Editing an antibody Fv against a PaaI family thioesterase

The starting design is an antibody Fv modelled against the strands and loops of a PaaI family thioesterase from Polynucleobacter necessarius. All structures and binding outcomes here are computed, and none has been checked by experiment. Numbering runs sequentially along each chain.

Target: MGSGTWWCSLLTLMDVAMAVAARSGDPGDRSVVTIEMKNNFMQAATGVLRVKTDTVRRTTTMAFCEAKLYNDQGEICCMATGTFKYLKRLATRNADGERVINDDSRL

Starting design: VH: QVQLQQSGAELMKPGASVKISCKSTGYTSPFYSIEWIKQRPGHGLEWIGEIYPRIGITNYNEKFKGKATFTADTSSNTAYMQLSSLTFEDSAVYYCARGDDDDDSYAMDYWGQGTSVTVSS VL: DIVMTQSPSSLSASLGGRVTITCKASQDINGRVGWYQHRPGKGPRLLIHYASKLQPGIPSRFSGGGSGRDYSFNISNLEPEDIATYYCLQDLIGYTFGGGTKLEIK

Computed backbone of the complex, before any changes:
Amino acid sequence: MGSGTWWCSLLTLMDVAMAVAARSGDPGDRSVVTIEMKNNFMQAATGVLRVKTDTVRRTTTMAFCEAKLYNDQGEICCMATGTFKYLKRLATRNADGERVINDDSRL
Amino acid sequence: QVQLQQSGAELMKPGASVKISCKSTGYTSPFYSIEWIKQRPGHGLEWIGEIYPRIGITNYNEKFKGKATFTADTSSNTAYMQLSSLTFEDSAVYYCARGDDDDDSYAMDYWGQGTSVTVSS
Amino acid sequence: DIVMTQSPSSLSASLGGRVTITCKASQDINGRVGWYQHRPGKGPRLLIHYASKLQPGIPSRFSGGGSGRDYSFNISNLEPEDIATYYCLQDLIGYTFGGGTKLEIK
């Protein structure tokens, strides 16, 4: 098992995949944070990888997701479950304040 | 039970800065928010913005960007709001409140007692 | 931003009576409204969240309802402790308070 580095990369991949699924199903396109995640590593993840995600349940402020990772032979390599919290959204600030008020009165 | 205790009243001069504290006691989830609300005399309530202390995320009402700054010290469960370049319009009672971590809403279920800030020449 | 238009701005009622306060949102907020009580000298208190869900420990004489853009809040069997200013709050996009309703008991 290629071990610590591999595990960190797969953890990040599964987390991001589920977070994207949680966000893409949200009409408000709110940011999410991971409350918790569990991964089951079943075999080495090699070659071209595909992740399938599903939002099993969504509430007003939370999403419960699962993900499965497959190799190019169609074999499952990793399964994950995750719980995500939707952060409240302002109309103009989802982009971390990258906006600048676009007039010469700004200081 | 959750309680929010705010720092005491402040008498300030125009142009100064003030920092208000909000200490949380009791159980809170790791994903709670602290909300800041302004009430000028004779006016209603106005949302200033929020901080998620454990995550470090802040969101500001556009009207208060540059006026208010939020920080938190998670080791003491204390959130802070700094108001800069004070003017007479900043004279108000300021509340902190916990954003509800209920999966049904973002309602603010616990509130501090309020901190009066008076800006006077 | 979502504007919350609260009515009336003040009202007076008798002990044991009933009052109704309304809030109209500038757009559909799908029940994303809470009702808060602000008694003099105290911090506000959450009474109702998600339009109609009563907070634990809040008496059932407080109630809320509505949908879409139109929401109502009711107090029945008024008691002296109900003297307060009441606010609606939308939480769909940011927070926007209604203008408040000052309740007096005559």

VH E35 and E50 form salt bridges with target K88, which also touches VH Y106 and VL Y95. The aspartate-rich CDR-H3 follows the target's T59 to T61 loop, while CDR-L3 lies along target R89 to A91. VH F31 and I55 rest on target strand residues I35 and V33, respectively. Each variant is made from the running best, and its edits are carried forward only if predicted binding improves.

The first variant combines VH Y52->N and VL Y95->K, replacing tyrosines that lie against target L87 and K88, respectively. With the binder so modified, its predicted affinity falls. No reliable pose emerges. Lost aromatic packing and a new positive charge beside target K88 are both plausible causes.

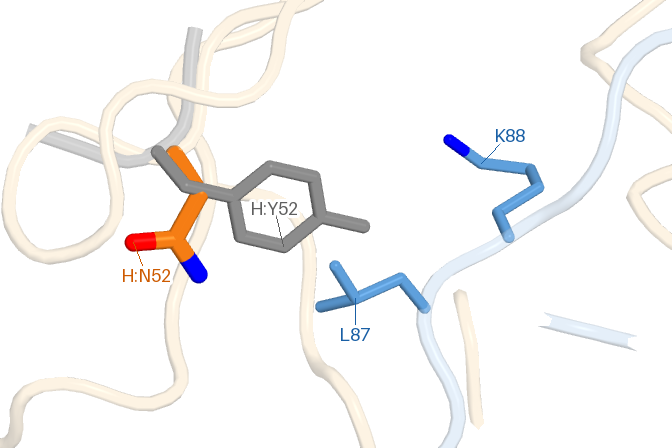
VH Y52->N is overlaid on the earlier pose near target L87 and K88, with the old side chain gray, the new one orange and target residues blue. In every panel, a dashed line is a polar contact in that particular model; the description keeps to bonds found in a majority of the models.

VL Y50->V removes a ring that grazes target T60, and VL I93->V shortens a side chain lying along target R89, L90 and A91. The variant is predicted to be neither stronger nor weaker than the running best. VL V50 makes no lasting contact, while VL V93 still meets target L90 and A91, which apparently suffices.

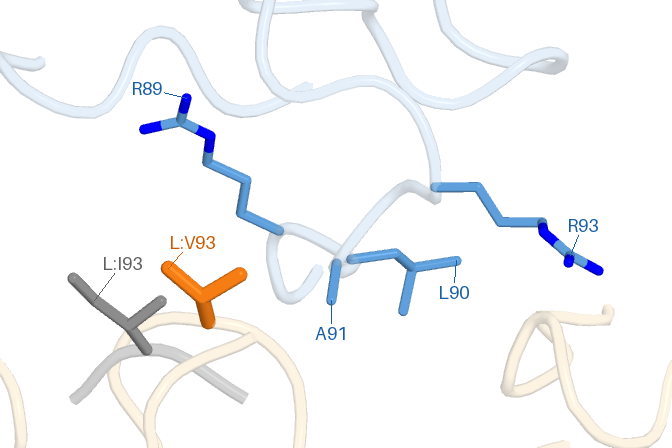
VL I93->V is shown with target R89, L90, A91 and R93.

VH S105->N and VL Y50->I change two residues that brush target T60, the serine also reaching T61. Under these edits, the interface is expected to become neither stronger nor weaker. VH N105 just touches target T61, and VL I50 has no consistent partner. Changes elsewhere may cancel: VH D100 gains a salt bridge to target K85, for instance, while VH I55 leaves target V33.

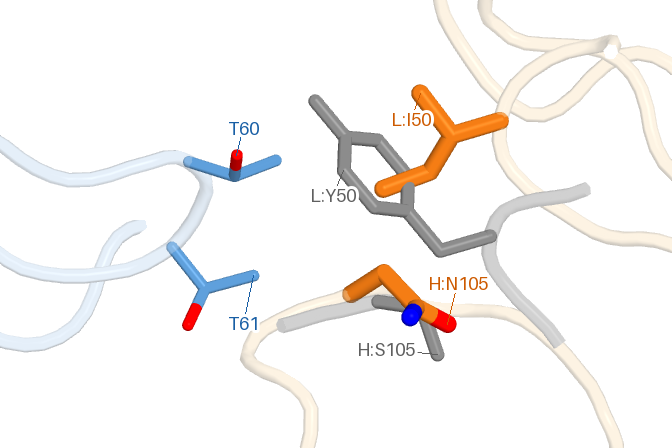
VH S105->N and VL Y50->I are shown with target T60 and T61.

VH S105->D puts an acid in place of the same serine beside target T60 and T61. It would seem to leave predicted affinity lower. The pose is uncertain, but since the similarly sized asparagine is tolerated, extra charge in an already acidic loop is the likely problem.

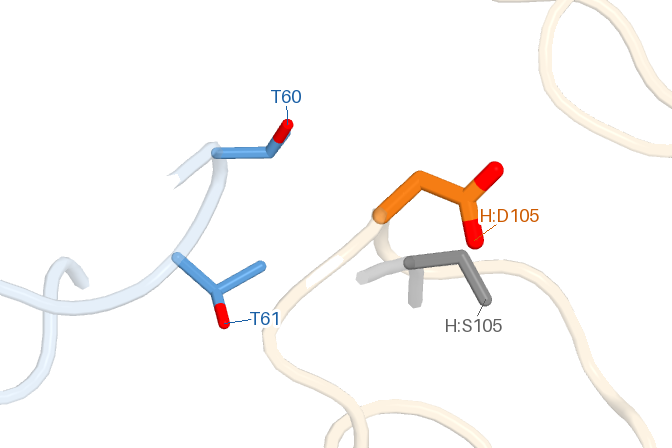
VH S105->D appears beside target T60 and T61.

VH Y106->Q replaces a ring that sits against target T61, Y86 and K88 and hydrogen bonds to target R30 and the Y86 backbone. In predicted binding, the advantage goes to the running best. The variant cannot be placed with confidence. Glutamine can form hydrogen bonds, but probably cannot fill the space as a broad ring does.

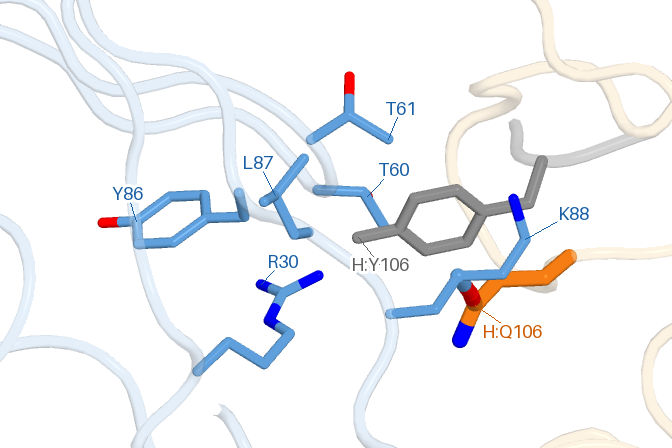
VH Y106->Q is shown among target R30, T61, Y86 and K88.

VH Y52->V exchanges the ring on target L87 for a small branched side chain. The prediction is that binding is down. No dependable pose is found, but the result suggests that hydrophobicity without the ring's reach is insufficient here.

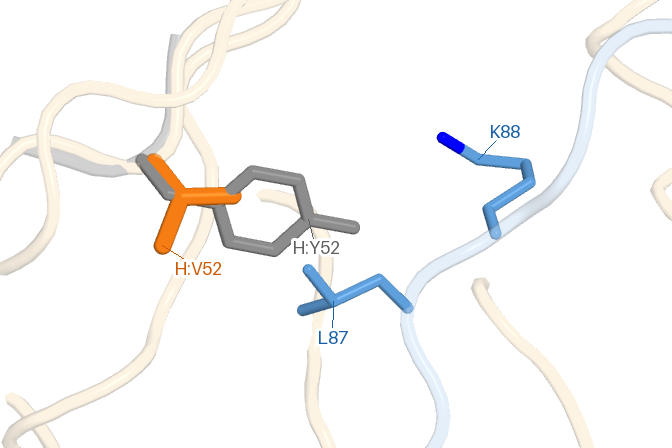
VH Y52->V is overlaid on the earlier pose beside target L87 and K88.

VH D101->R reverses the charge of a residue in faint contact with target K85. Through this edit, computed affinity holds steady. The pose shifts, and VH R101 makes a backbone hydrogen bond to target K85. The original negative charge seems to contribute little.

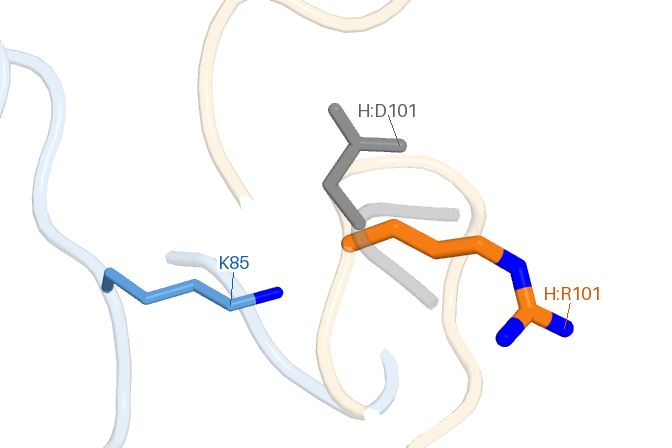
VH D101->R is drawn with target K85.

VH D102->N and VH Y106->R alter an aspartate with a backbone hydrogen bond to target T61 and the tyrosine among target R30, T61, Y86 and K88. This variant is predicted to be the weaker binder. Its pose is unresolved. Losing the ring is the likelier cause, given the glutamine result, although the other edit may contribute.

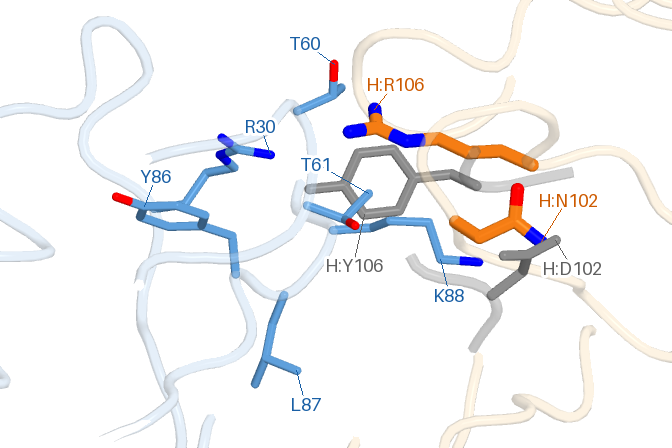
VH Y106->R and D102->N are shown near target R30, T61, Y86 and K88.

VH I55->Y places an aromatic ring where isoleucine touches target V33. Under this edit, the modelled interface becomes stronger, and the variant becomes the running best. VH Y55 keeps that contact and hydrogen bonds to the backbone of target T34. Tyrosine probably suits this strand because it offers both a nonpolar face and a hydroxyl for exposed backbone. Elsewhere, VH D100 bonds to target K85 and VL D1 pairs with target R99, while VH E35 loses its salt bridge to target K88.

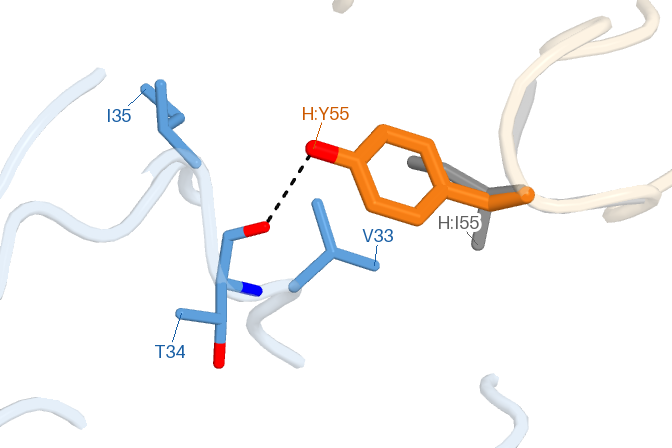
VH I55->Y is shown by target V33, T34 and I35, with the old binder laid onto the new pose.

VH D101->W adds bulk at a position that now has no stable target contact. It would seem to leave predicted affinity where it was. The tryptophan only skims target K85, and VH D103 slips off target T59, so the ring probably buries too little surface to help.

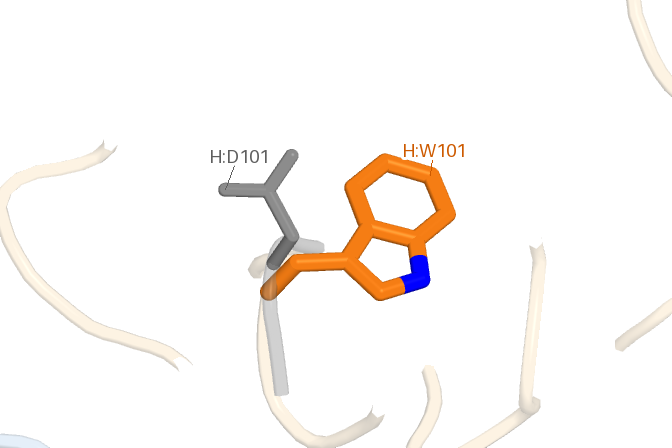
VH D101->W is shown with no target residue close enough to draw.

VH I57->Y enlarges a residue resting on target R106, and VL I93->V trims the one along target R89 to A91. The predicted comparison favors the running best. There is no trustworthy pose. Since the valine is tolerated in an earlier pairing, suspicion falls on the tyrosine, though no variant isolates it.

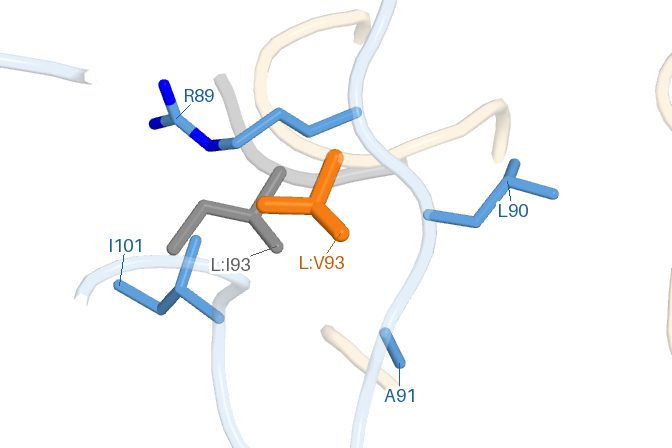
VL I93->V is drawn with target R89, L90, A91 and I101.

VH R54->K keeps the positive charge of a residue lightly touching target I35. The computed call is that binding is flat. Lysine makes the same glancing contact, suggesting that arginine's guanidinium group is dispensable here.

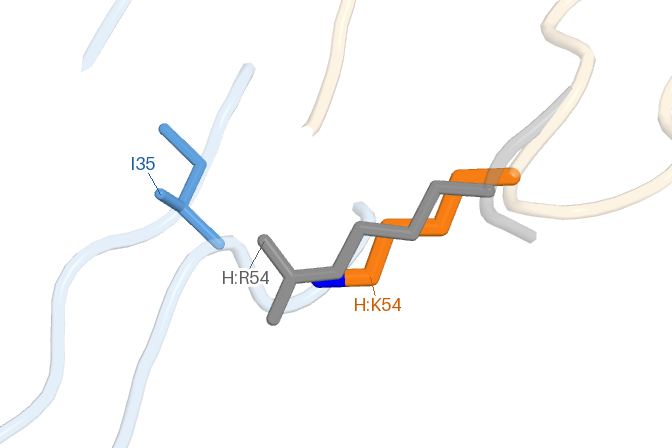
VH R54->K appears beside target I35.

VH I57->T shrinks the side chain on target R106, while VH D104->E lengthens an acid at the fringe of target T60 and T61. With these edits, predicted affinity falls sharply. No convincing pose is available to explain why. Both variants that replace VH I57 fare worse, hinting that isoleucine matters, but each carries a second edit.

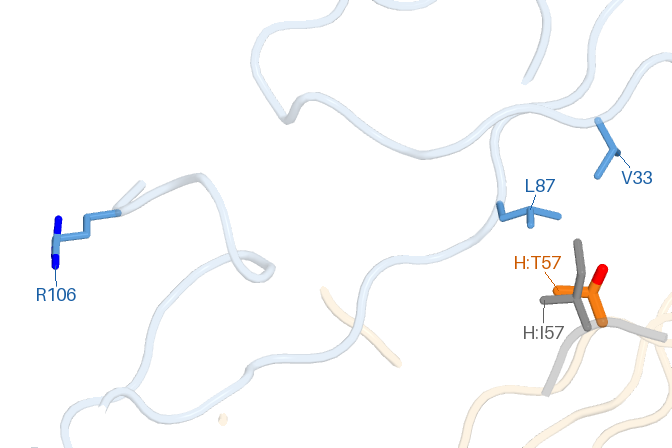
VH I57->T is shown with target V33, L87 and R106.

VH Y52->F removes the hydroxyl from the ring against target L87. Built from the running best, this variant is predicted to bind about equally well. Phenylalanine preserves the contact. Set beside the asparagine and valine results, this points to the ring as the useful part.

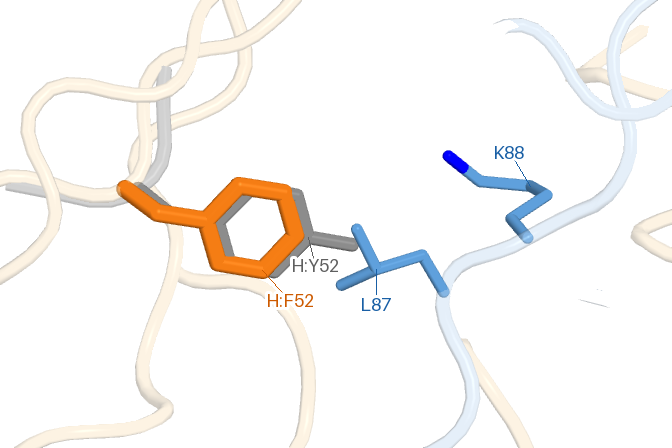
VH Y52->F is drawn with target L87 and K88.

VL G94->E adds a side chain to a glycine whose backbone hydrogen bonds to that of target R89. Under this edit, the interface is expected to strengthen, and VL E94 joins VH Y55 in the running best. Glutamate retains the bond, lies against target L90 and A91, and hydrogen bonds to the A91 backbone, which probably secures this loop. Salt bridges also form between VH E35 and target K88 and between VL D1 and target R93.

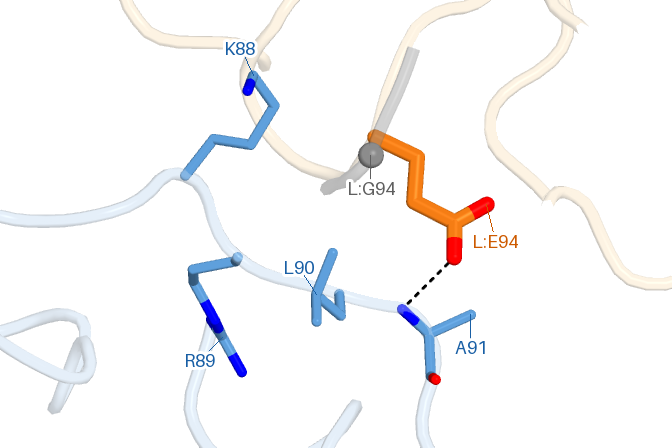
VL G94->E is shown along target K88, R89, L90 and A91.

VH D101->W is now made in this running best, where the aspartate still lacks a regular partner. It would seem to leave predicted affinity much lower. The ring reaches target V33, I35 and K85, but VH R54 loses a hydrogen bond to the target I35 backbone, and VH D102 loses backbone bonds to target T61 and K85. Fitting the ring may strain the loop.

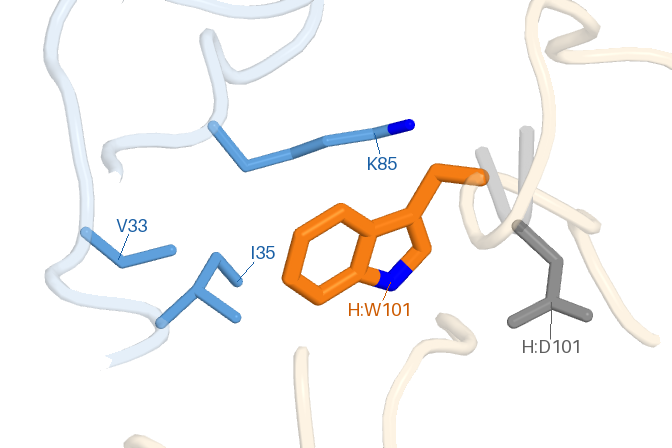
VH D101->W is shown with target V33, I35 and K85.

VH G99->N replaces a CDR-H3 glycine that makes no persistent target contact. In predicted binding, the running best has a large advantage. Asparagine only grazes target K88, and the same VH R54 and D102 hydrogen bonds disappear. Glycine permits unusual backbone angles, so replacing it may reshape the loop.

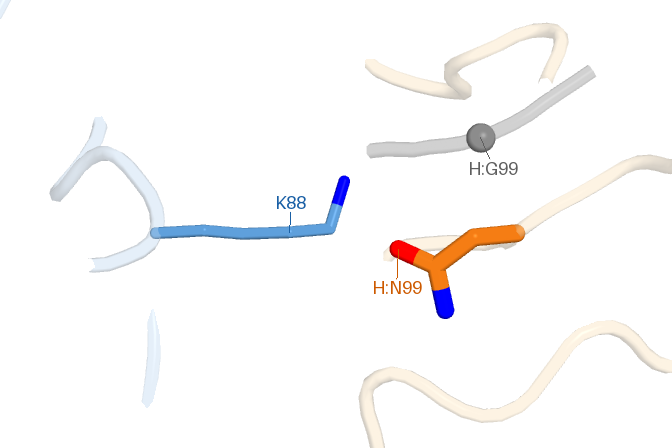
VH G99->N appears with target K88.

VH G99->N and VH D101->W are next made together, at two positions without firm target contacts in the running best. The prediction is that binding is up, and both edits are kept. VH N99 has no steady partner, but VH W101 spreads across target V33, I35, K85 and L87, and VH D104 gains hydrogen bonds to target T59 and the T60 backbone. Some contacts go, including the VH E35 salt bridge and the VH R54 hydrogen bond. Since each edit alone does much worse, the benefit belongs to the pair. Perhaps asparagine favors a loop shape that seats the tryptophan.

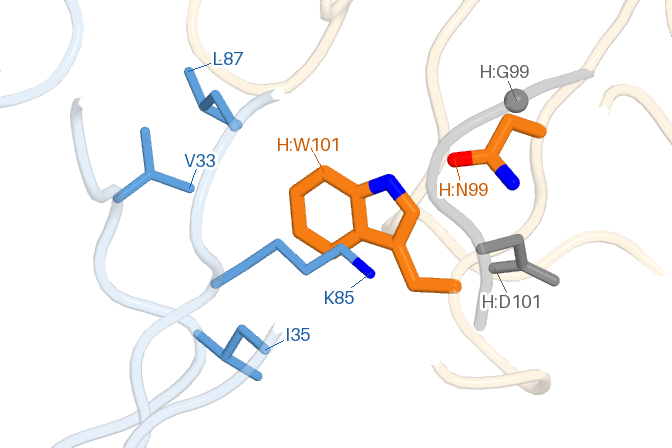
VH D101->W and G99->N are shown with target V33, I35, K85 and L87.

The best design overall carries VH I55->Y, G99->N and D101->W with VL G94->E. It is predicted to bind far better than the start, with moderate confidence in the modelled interface.

Final design: VH: QVQLQQSGAELMKPGASVKISCKSTGYTSPFYSIEWIKQRPGHGLEWIGEIYPRYGITNYNEKFKGKATFTADTSSNTAYMQLSSLTFEDSAVYYCARNDWDDDSYAMDYWGQGTSVTVSS VL: DIVMTQSPSSLSASLGGRVTITCKASQDINGRVGWYQHRPGKGPRLLIHYASKLQPGIPSRFSGGGSGRDYSFNISNLEPEDIATYYCLQDLIEYTFGGGTKLEIK

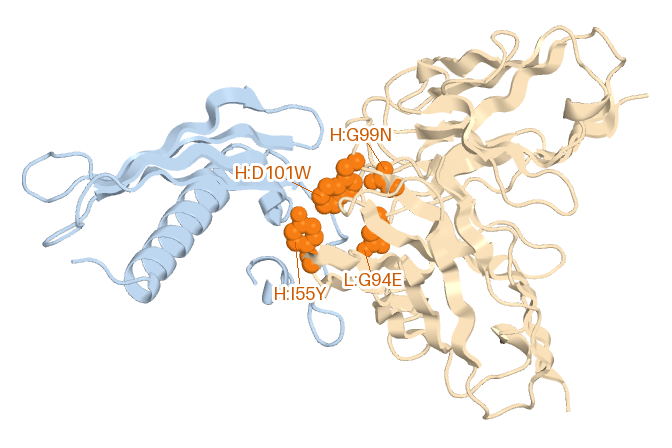
The final complex shows the target in pale blue, the binder in pale orange and side chains that differ from the start as orange spheres.

Against this target, the predictions favor aromatic side chains over the surface formed by target V33, I35 and K85 to K88. That means tyrosine or phenylalanine at VH 52, tyrosines that also bond to target backbone at VH 55 and 106, and tryptophan at VH 101 provided asparagine occupies VH 99. Polar contacts surround these rings: VH E50 pairs with target K88, VH D104 bonds to the target's threonine loop, and VL E94 holds the backbone of target R89 and A91, next to an aliphatic residue at VL 93.

The predictions disfavor removing the rings at VH 52 or 106, adding aspartate at VH 105, and making only one of the VH 99 and 101 edits once VL E94 is present. Replacing VH I57 or VL Y95, or lengthening VH D104, also looks risky, though that evidence comes only from paired edits.